User: An arginine stands out on the surface of this antibiotic biosynthesis monooxygenase from the Terrabacteria group: a positive charge on a helix, with leucines, prolines and serines around it. The binder facing it is a nanobody, and both chains are numbered sequentially from their first residue.
Target sequence: MYIRIVRAQQQPGQGEELARRWQAFWESRMPSLPGFRHAHFGVNREANTAVAISVWDQRPDPALMEPLGQEFRAQVTDISAGEPVLEEYEMLGDF
Starting nanobody sequence: DVQLVESGGGLVQAGGSLGLSCAASGTIFNILIMGWYRQAPGKQREMVATSFKDGVAYYADSAKGRFTISRDNAKNTVYLQMNSLKPEDTAVYYCNYGRRPSPSSYYEYWGQGTQVTVSS

The two are predicted to dock like this:
Amino acid sequence: MYIRIVRAQQQPGQGEELARRWQAFWESRMPSLPGFRHAHFGVNREANTAVAISVWDQRPDPALMEPLGQEFRAQVTDISAGEPVLEEYEMLGDF
Amino acid sequence: DVQLVESGGGLVQAGGSLGLSCAASGTIFNILIMGWYRQAPGKQREMVATSFKDGVAYYADSAKGRFTISRDNAKNTVYLQMNSLKPEDTAVYYCNYGRRPSPSSYYEYWGQGTQVTVSS
């Protein structure tokens, strides 16, 4: 299984708006892809940072994830404060 | 069980057009995603166009502006209109769709493919 983490910075006070846009965009997209398990979005209000975490049976197809990610980033440019960072990890433990 | 059957492939001259269709046999519900992939000789299979249940579509860069995906949810049928065809579009085209009847169950279906050959 794989963990995908996207770390983002947003303009001050925009954490809730980013969360609303994240959910509106992804709730119909990620579950449509093979391997999807679940996803979560969190904010650190003091730091104006956010994290999107998703869990997959296998790495999602980059031919779909890359264009989807690019489209979402374009839709949130107005409230973004920097380039997001994608990290991927093989899951070796859970409970 | 469920079988996907592509049709509409063939030989066409560069600059021409083809329409592909794909239908599912049998009873199937809650198809989330329908798409078209292609595989040219000596290459890996690649996504060409994908349609989500809400009608939003995504295209490979090589297909943008020339190809149009559409779907008929009532008939479980997906279409690919290919215009301005190039010799580089020569490939076997496969339809693919996915459904998720429960959070822990995802089913993926592939057609057998239809040959598209574009001559210069």
How does the nanobody meet that site at the start?

Expert: The arginine is target Arg29, and binder Asp54 in CDR2 forms a salt bridge with it. Nearby in CDR2, binder Phe52 packs on target Arg29, Ser32, Leu33 and Leu68, Thr50 packs on Leu64, and Tyr58 packs on Pro67 and Leu68 while hydrogen-bonding to Glu71. Framework Met47 packs on target Ala63 and Leu64. From CDR1, binder Leu32 touches target Ser32. In CDR3, binder Arg100 and Tyr106 hydrogen-bond to the target's backbone between Pro31 and Phe36, and Glu108 packs on Pro34. All of this, structures and outcomes alike, is computed by a prediction model and untested by experiment.

User: Start with binder Phe52, in the middle of CDR2. Does F52S cost us anything in binding to the target?

Expert: Yes, predicted binding is lost, so the starting design stays the current lead. Phe52 covers target Arg29, Ser32, Leu33 and Leu68. With serine there, the model no longer settles on a reliable arrangement, so no new contacts can be read. A likely reason is that serine is too small and polar to replace an aromatic ring against those leucines.

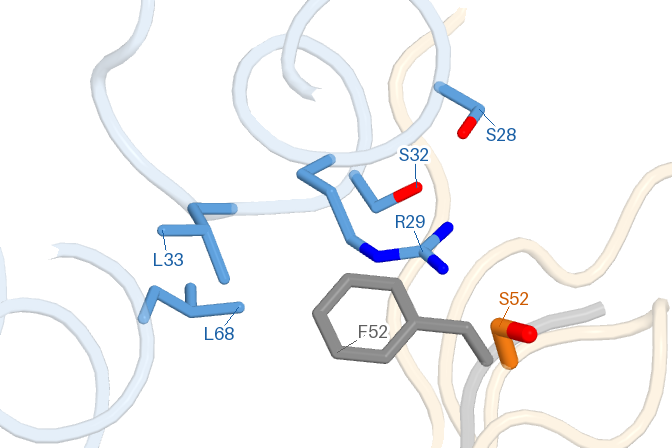
F52S laid onto the earlier design's pose, with the old side chain gray, the new one orange, and target Arg29, Ser32, Leu33 and Leu68 among the residues in blue. Throughout, dashed lines are the polar contacts of just the one model drawn; the text goes by what most predictions agree on, which may be fewer bonds.

User: Now CDR3. Following R100P, how does the binder compare with the current lead?

Expert: It is predicted to bind worse, and the change is not kept. The side chain of binder Arg100 hydrogen-bonds to the backbone of target Pro31, Leu33 and Phe36. Proline's side chain has no polar group to make such bonds, which probably matters here. The complex is not predicted with confidence, so what proline itself touches is unknown.

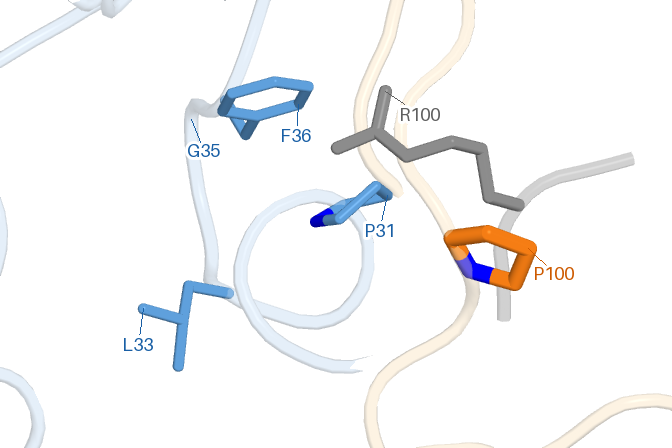
Close-up of R100P beside target Pro31, Leu33, Gly35 and Phe36.

User: Back in CDR2, how does the triple variant F52L/D54L/Y58G look for binding?

Expert: Poor; binding is predicted to deteriorate, and the current lead stands. Three contacts change together: Phe52's packing, Asp54's salt bridge with target Arg29, and Tyr58's packing on target Pro67 and Leu68 with its hydrogen bond to Glu71. The variant's pose is too uncertain to show what replaces them. Losing the negative charge opposite Arg29 may contribute, but the trial can't divide the blame.

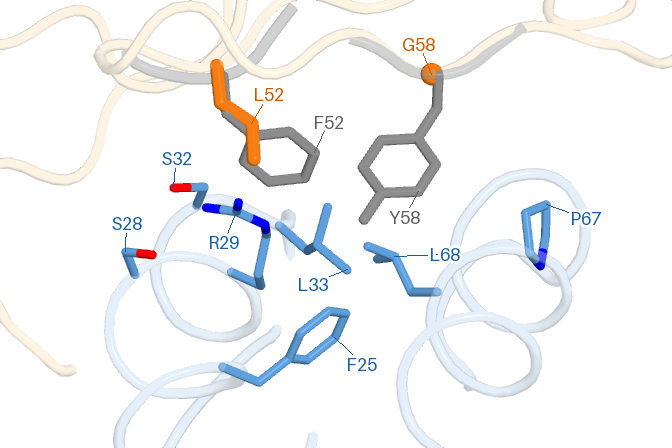
F52L and Y58G laid onto the earlier design's pose, near target Arg29, Leu33, Pro67 and Leu68.

User: Take position 58 by itself. Would swapping the current lead for the Y58V variant improve our hit against the target?

Expert: Yes, an improvement by prediction, and Y58V becomes the current lead. Tyr58 packs on target Pro67 and Leu68 and hydrogen-bonds to Glu71. Val58 gives up that hydrogen bond but packs on Leu64 as well as Pro67 and Leu68. Binder Ile33, in CDR1, also gains contact with target Ser32. The inference is that a compact, oily side chain suits this greasy patch better than a tyrosine does.

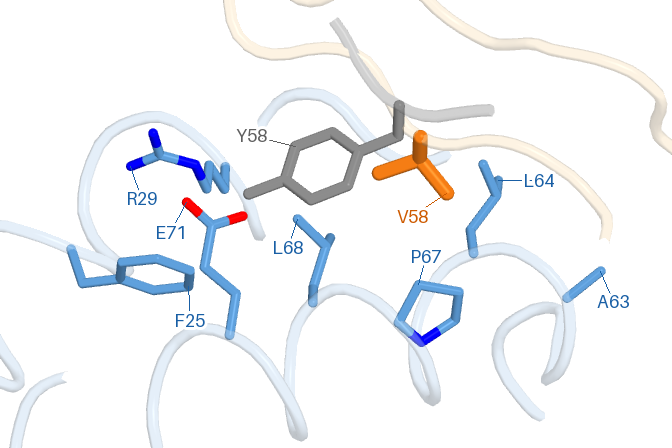
Close-up of Y58V near target Leu64, Pro67, Leu68 and Glu71.

User: What's the binding verdict on L32D/V58Y/S105R, which touches all three loops?

Expert: Strongly unfavorable: much weaker binding is predicted, and the current lead keeps Leu32, Val58 and Ser105. V58Y undoes the previous change, so some loss is expected from that alone. Leu32 packs on target Ser32, while Ser105, in CDR3, has no steady contact. The drop is large and the modelled pose unreliable, so how much L32D or S105R adds remains open.

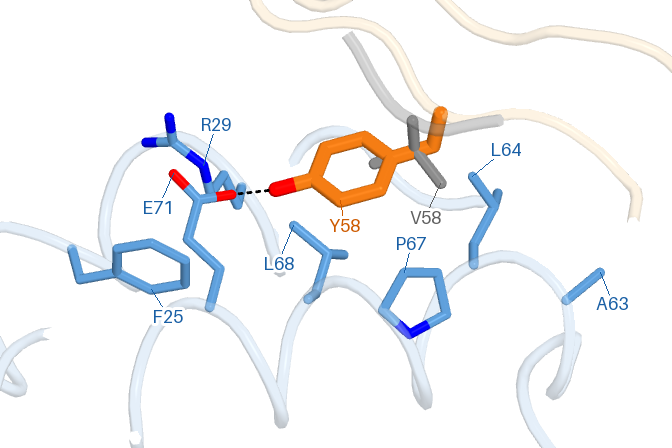
Close-up of V58Y near target Leu64, Pro67, Leu68 and Glu71.

User: Binder Tyr106 sits in CDR3 against the target's loop. Any binding penalty from Y106K?

Expert: Yes, a large predicted penalty, and the change is dropped. Tyr106 packs on target Ser32, Leu33 and Pro34, and its side chain hydrogen-bonds to the backbone of Ser32. Lysine brings a positive charge and no aromatic ring, a plausible mismatch for leucine and proline. No trustworthy pose comes out for this variant, so lysine's own contacts can't be described.

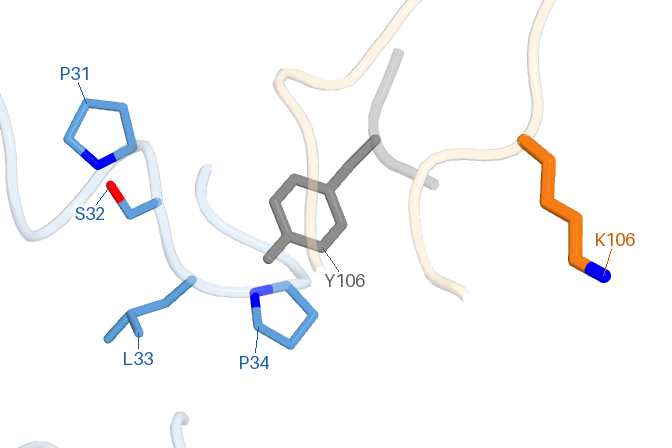
Y106K laid onto the earlier design's pose, near target Pro31, Ser32, Leu33 and Pro34.

User: Binder Val56 is in CDR2, close to that target arginine. Does V56L cost us anything in binding?

Expert: No, it gains predicted binding, and V56L joins Y58V in the current lead. Val56 packs on target Arg29 alone; Leu56 packs on both Arg29 and Glu71. The larger side chain probably covers more of the target. The gain comes even though binder Arg100 no longer shows its hydrogen bond to the backbone of Phe36 in this model.

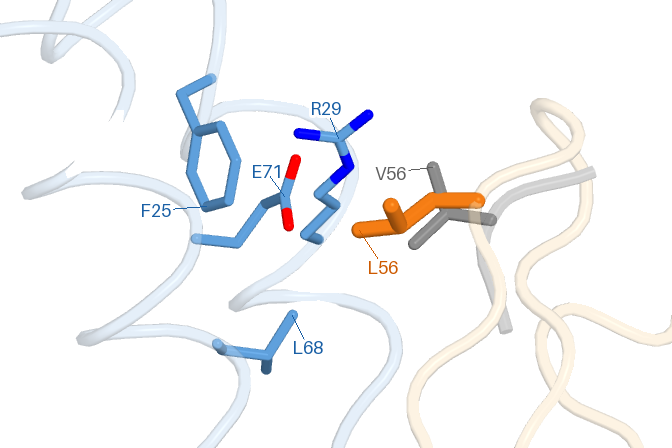
Close-up of V56L near target Arg29, Leu68 and Glu71.

User: Following F29S/L32N/S104D, two changes in CDR1 and one in CDR3, how does the binder compare with the current lead?

Expert: It is predicted to bind better, and all three changes are carried forward. Binder Phe29 has no steady contact, and neither does Ser29. Position 32 still packs on target Ser32, now through asparagine. Asp104 comes just within reach of target Arg37, where Ser104 touches nothing steadily. Opposite charges could help there, but the three changes arrive together and none can claim the gain.

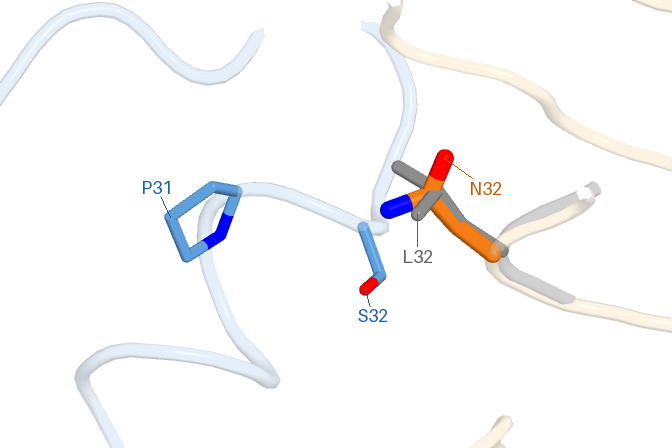
Close-up of L32N near target Pro31 and Ser32.

User: How does N32T/F52E/E108W look for binding? Glutamate would put a negative charge near target Arg29.

Expert: Very poor; binding is predicted to deteriorate badly, so the current lead is unchanged. Before the change, Asn32 packs on target Ser32, Phe52 on Arg29, Ser32, Leu33 and Leu68, and Glu108 on Pro34. Afterwards the model offers no dependable pose. Glutamate may attract Arg29, but it is a poor match for the two leucines that Phe52 also covers. The effects of N32T and E108W can't be separated from it.

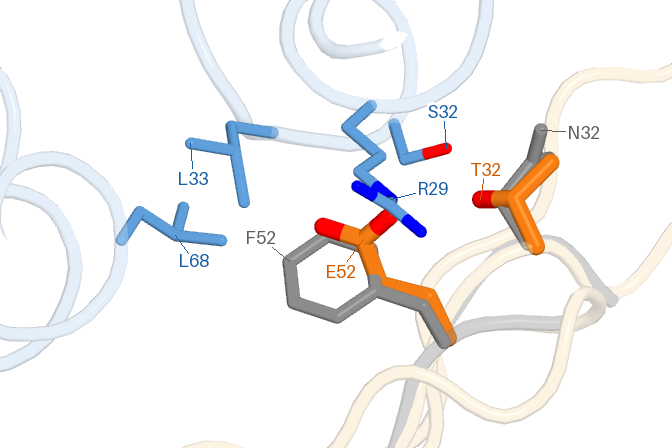
N32T and F52E laid onto the earlier design's pose, near target Arg29, Ser32, Leu33 and Leu68.

User: Then the salt bridge itself. Would swapping the current lead for the D54Y variant improve our hit against the target?

Expert: No, a major setback by prediction, and Asp54 stays. The aspartate's salt bridge with target Arg29 disappears, and Tyr54 packs on Ser28 instead. Binder Leu56 also loses target Glu71, and Arg100 loses its hydrogen bond to the backbone of Leu33. As a single change, this points to the negative charge at 54 as important: tyrosine finds a neighbor but can't neutralize the arginine.

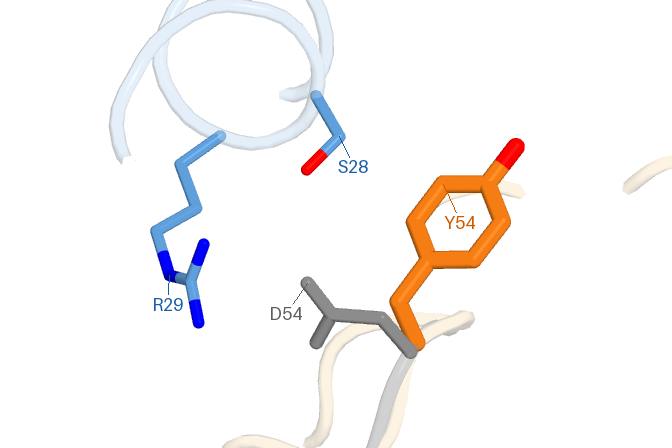
Close-up of D54Y near target Ser28 and Arg29.

User: What's the binding verdict on T50V, at the start of CDR2?

Expert: Indifferent: no real change is predicted, and the current lead keeps Thr50. Threonine and valine both pack on target Leu64. They are similar in size, and losing threonine's hydroxyl seems to matter little here.

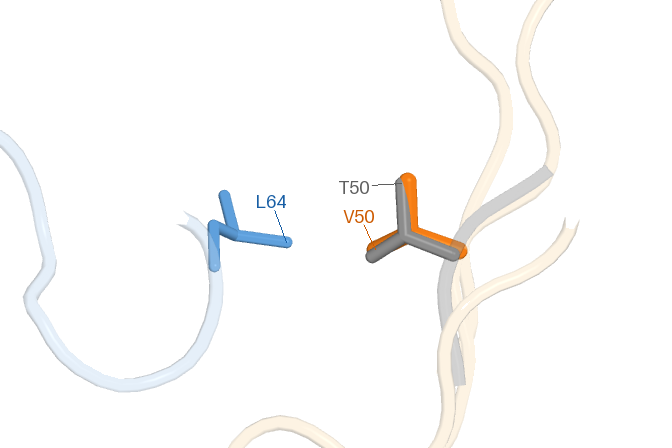
Close-up of T50V near target Leu64.

User: Any binding penalty from R99K/P101N/Y107D, all in CDR3?

Expert: None; it's a predicted bonus, and the three changes enter the current lead. Oddly, none of these positions has a steady target contact before or after. The differences appear elsewhere: binder Ile33 now also packs on target Leu33, and Asp104 forms a full salt bridge with Arg37. How the changes bring that about isn't visible in the contacts, and no single one can be credited.

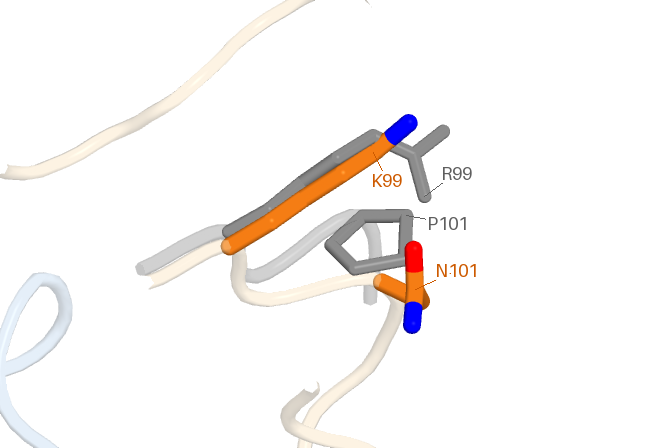
Close-up of R99K and P101N, with no target residue close enough to be drawn.

User: Phe52 again, with a smaller step. Does F52Y cost us anything in binding? It keeps the ring.

Expert: Yes, a great deal of predicted binding is lost, and Phe52 remains. Tyr52 still packs on target Ser32, Leu33 and Leu68 but no longer on Arg29. Binder Ile33 loses target Leu33, and Val58 loses Leu68. The only chemical difference is an added hydroxyl, so this crowded, largely oily spot apparently tolerates extra size or polarity badly.

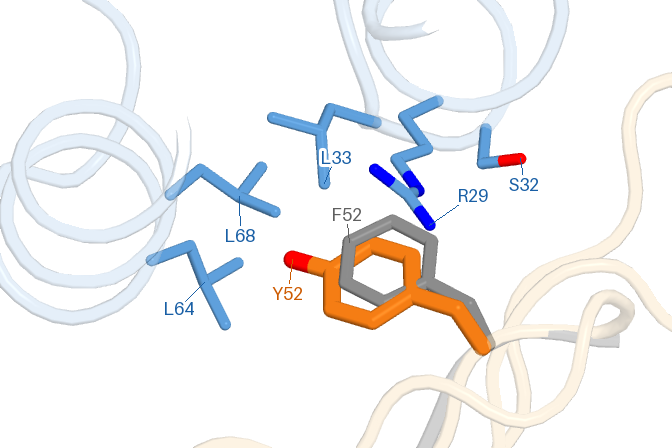
Close-up of F52Y near target Arg29, Ser32, Leu33 and Leu68.

User: Following T50I/D54A/D104E, how does the binder compare with the current lead?

Expert: It is predicted to bind far worse, and none of the three is kept. Ile50 still packs on target Leu64. Ala54 loses the salt bridge with Arg29, and Glu104 loses the one with Arg37, although glutamate carries the same charge as aspartate. Binder Ile33 and Leu56 also lose their contacts with target Leu33 and Glu71. Two missing salt bridges are a reasonable explanation, though their shares can't be told apart.

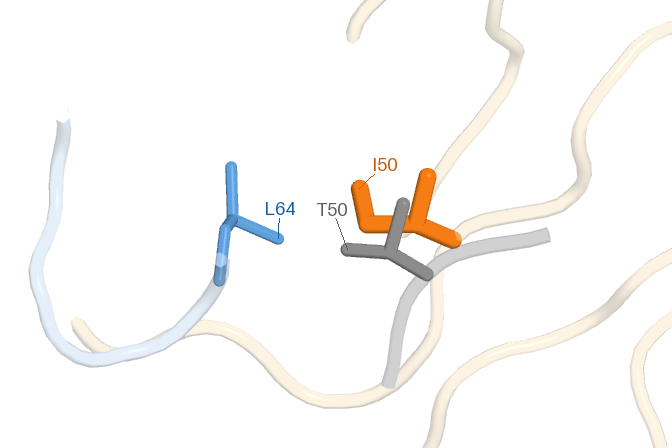
Close-up of T50I near target Leu64.

User: How does D54N/V58L/Y59D look for binding? Asparagine is close to aspartate in size.

Expert: Very poor; a severe loss of binding is predicted, and the current lead holds. Asn54 only grazes target Ser28 and Arg29, without the salt bridge. Leu58 packs on Leu64 and Leu68 but gives up Pro67, and Asp59 loses Tyr59's slight touch on Pro67. Phe52 also loses Arg29, and Ile33 loses Leu33. Asparagine matches aspartate's size but not its charge, which likely hurts; the other two changes may hurt too.

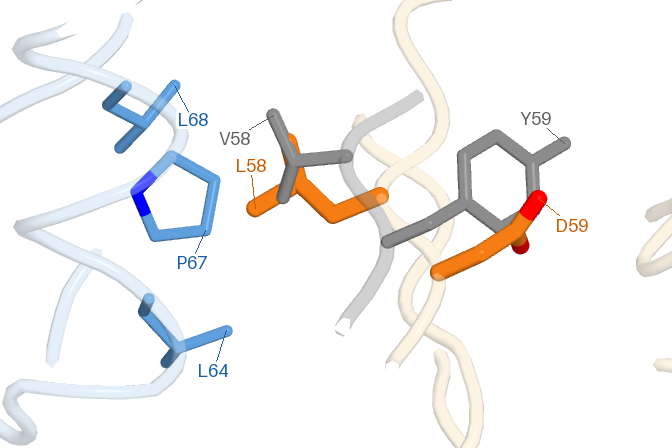
Close-up of V58L and Y59D near target Leu64, Pro67 and Leu68.

User: Would swapping the current lead for the D54L/L56F/R100L variant improve our hit against the target?

Expert: No, a severe setback is predicted, and all three original residues stay. At stake are Asp54's salt bridge with target Arg29, Leu56's packing on Arg29 and Glu71, and Arg100's hydrogen bonds to the backbone of Pro31, Leu33 and Phe36. The model gives no clear picture of the altered interface. Two charged side chains become oily ones, a probable cause, but L56F can't be judged separately.

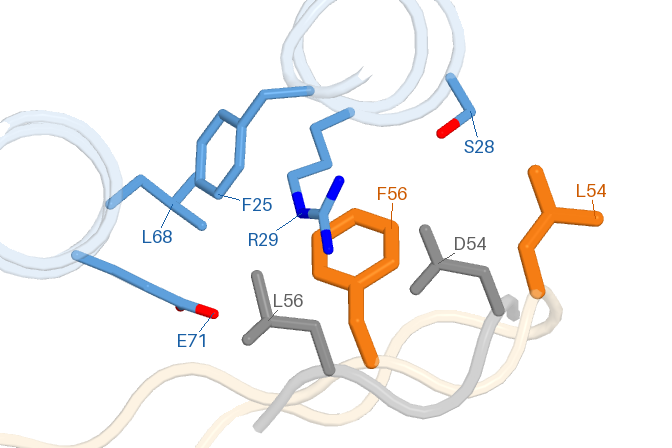
Close-up of D54L and L56F near target Ser28, Arg29, Leu68 and Glu71.

User: What's the binding verdict on N32Q/L56N/R100I?

Expert: Strongly unfavorable: much weaker binding is predicted, so nothing carries over. Gln32 still packs on target Ser32. Asn56 keeps Arg29 but loses Glu71, and Ile100 only brushes Pro31, with every backbone hydrogen bond from Arg100 gone. Asp54 gains a hydrogen bond to Ser28, while Ile33 loses Leu33. Isoleucine's inability to hydrogen-bond through its side chain is a likely factor, though not an isolated one.

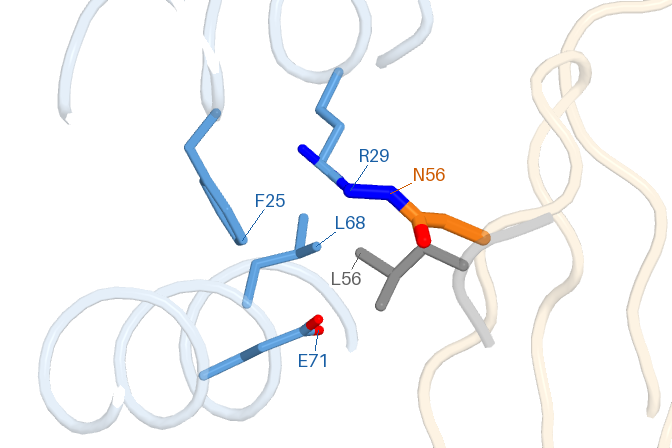
Close-up of L56N near target Arg29, Leu68 and Glu71.

User: Any binding penalty from Y106M? Methionine is oily and fairly long.

Expert: Yes, a large predicted penalty, and Tyr106 stays. Met106 packs on the same target residues, Ser32, Leu33 and Pro34, but the hydrogen bond to the backbone of Ser32 is gone, and binder Ile33 loses Leu33. Packing alone therefore looks insufficient here; tyrosine's polar hydroxyl probably matters as well.

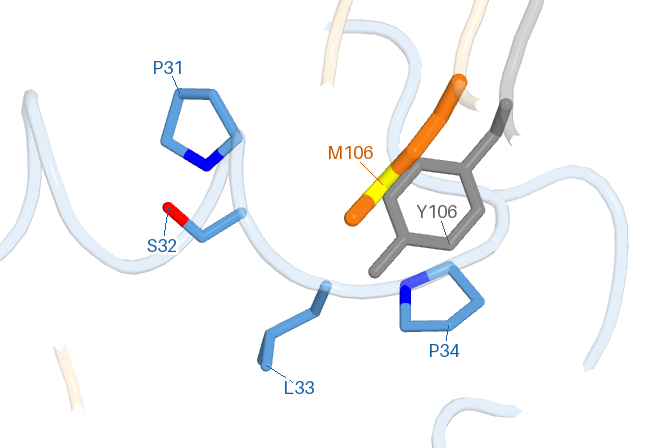
Close-up of Y106M near target Pro31, Ser32, Leu33 and Pro34.

User: And CDR1 once more: does N32D cost us anything in binding to the target?

Expert: No cost; predicted binding holds, with no gain either, so the current lead keeps Asn32. Asparagine and aspartate are nearly the same size, and both pack on target Ser32. The added negative charge makes no visible difference.

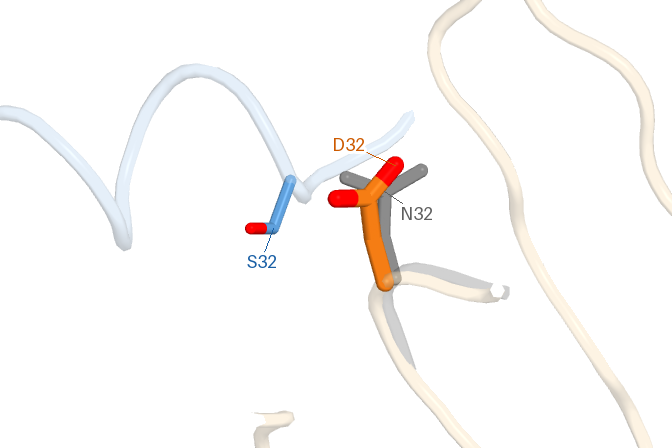
Close-up of N32D near target Ser32.

User: Which design stands at the end, and how does it compare with the start?

Expert: The best is the lead formed by R99K/P101N/Y107D on top of Y58V, V56L and F29S/L32N/S104D. It is predicted to bind far better than the starting design, and its modelled interface is confident.
Final nanobody sequence: DVQLVESGGGLVQAGGSLGLSCAASGTISNINIMGWYRQAPGKQREMVATSFKDGLAVYADSAKGRFTISRDNAKNTVYLQMNSLKPEDTAVYYCNYGKRNSPDSYDEYWGQGTQVTVSS

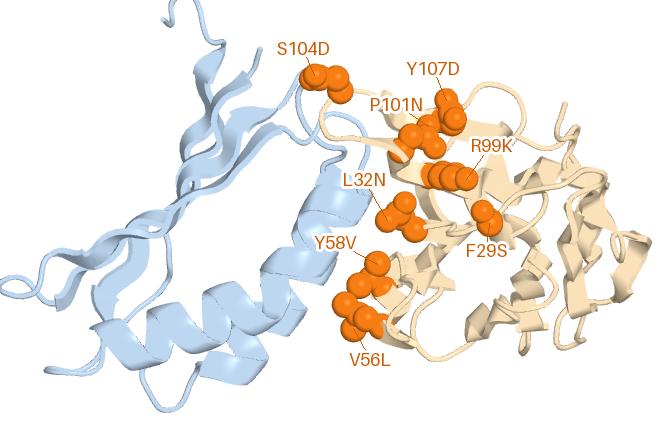
The whole final complex, with the target pale blue, the binder pale orange, and the side chains that differ from the start shown as orange spheres.

User: So what does this target want from a binder?

Expert: The predictions favor a negative charge facing target Arg29, oily packing beside it, and polar side chains that reach the backbone of the neighboring loop.

At binder position 54, keep aspartate. Tyrosine fails there by itself, and every combination that replaces the aspartate with leucine, alanine or asparagine also fares worse. At 52, keep phenylalanine: serine and tyrosine each lose on their own, and leucine and glutamate appear only in losing combinations. At 58, valine beats tyrosine; glycine and leucine sit in losing combinations, so their own effects are less certain. At 56, leucine beats valine, while phenylalanine and asparagine are tested only alongside other changes.

In CDR3, position 100 needs arginine's hydrogen bonds. Proline fails alone, and leucine and isoleucine fail in company. Position 106 favors tyrosine, which combines packing with a hydrogen bond; lysine and methionine each lose heavily. Aspartate at 104 pairs with target Arg37 in the final model, but its benefit is never isolated, nor is the harm from glutamate.

Some positions are more forgiving. Threonine and valine are equivalent at 50, as are asparagine and aspartate at 32. The gain from R99K/P101N/Y107D is a reminder that residues without target contacts can still matter, even when the reason is unclear.

What to avoid, then, is removing the charge at 54, adding polarity at 52, or trading away the side-chain hydrogen bonds at 100 and 106 for packing alone.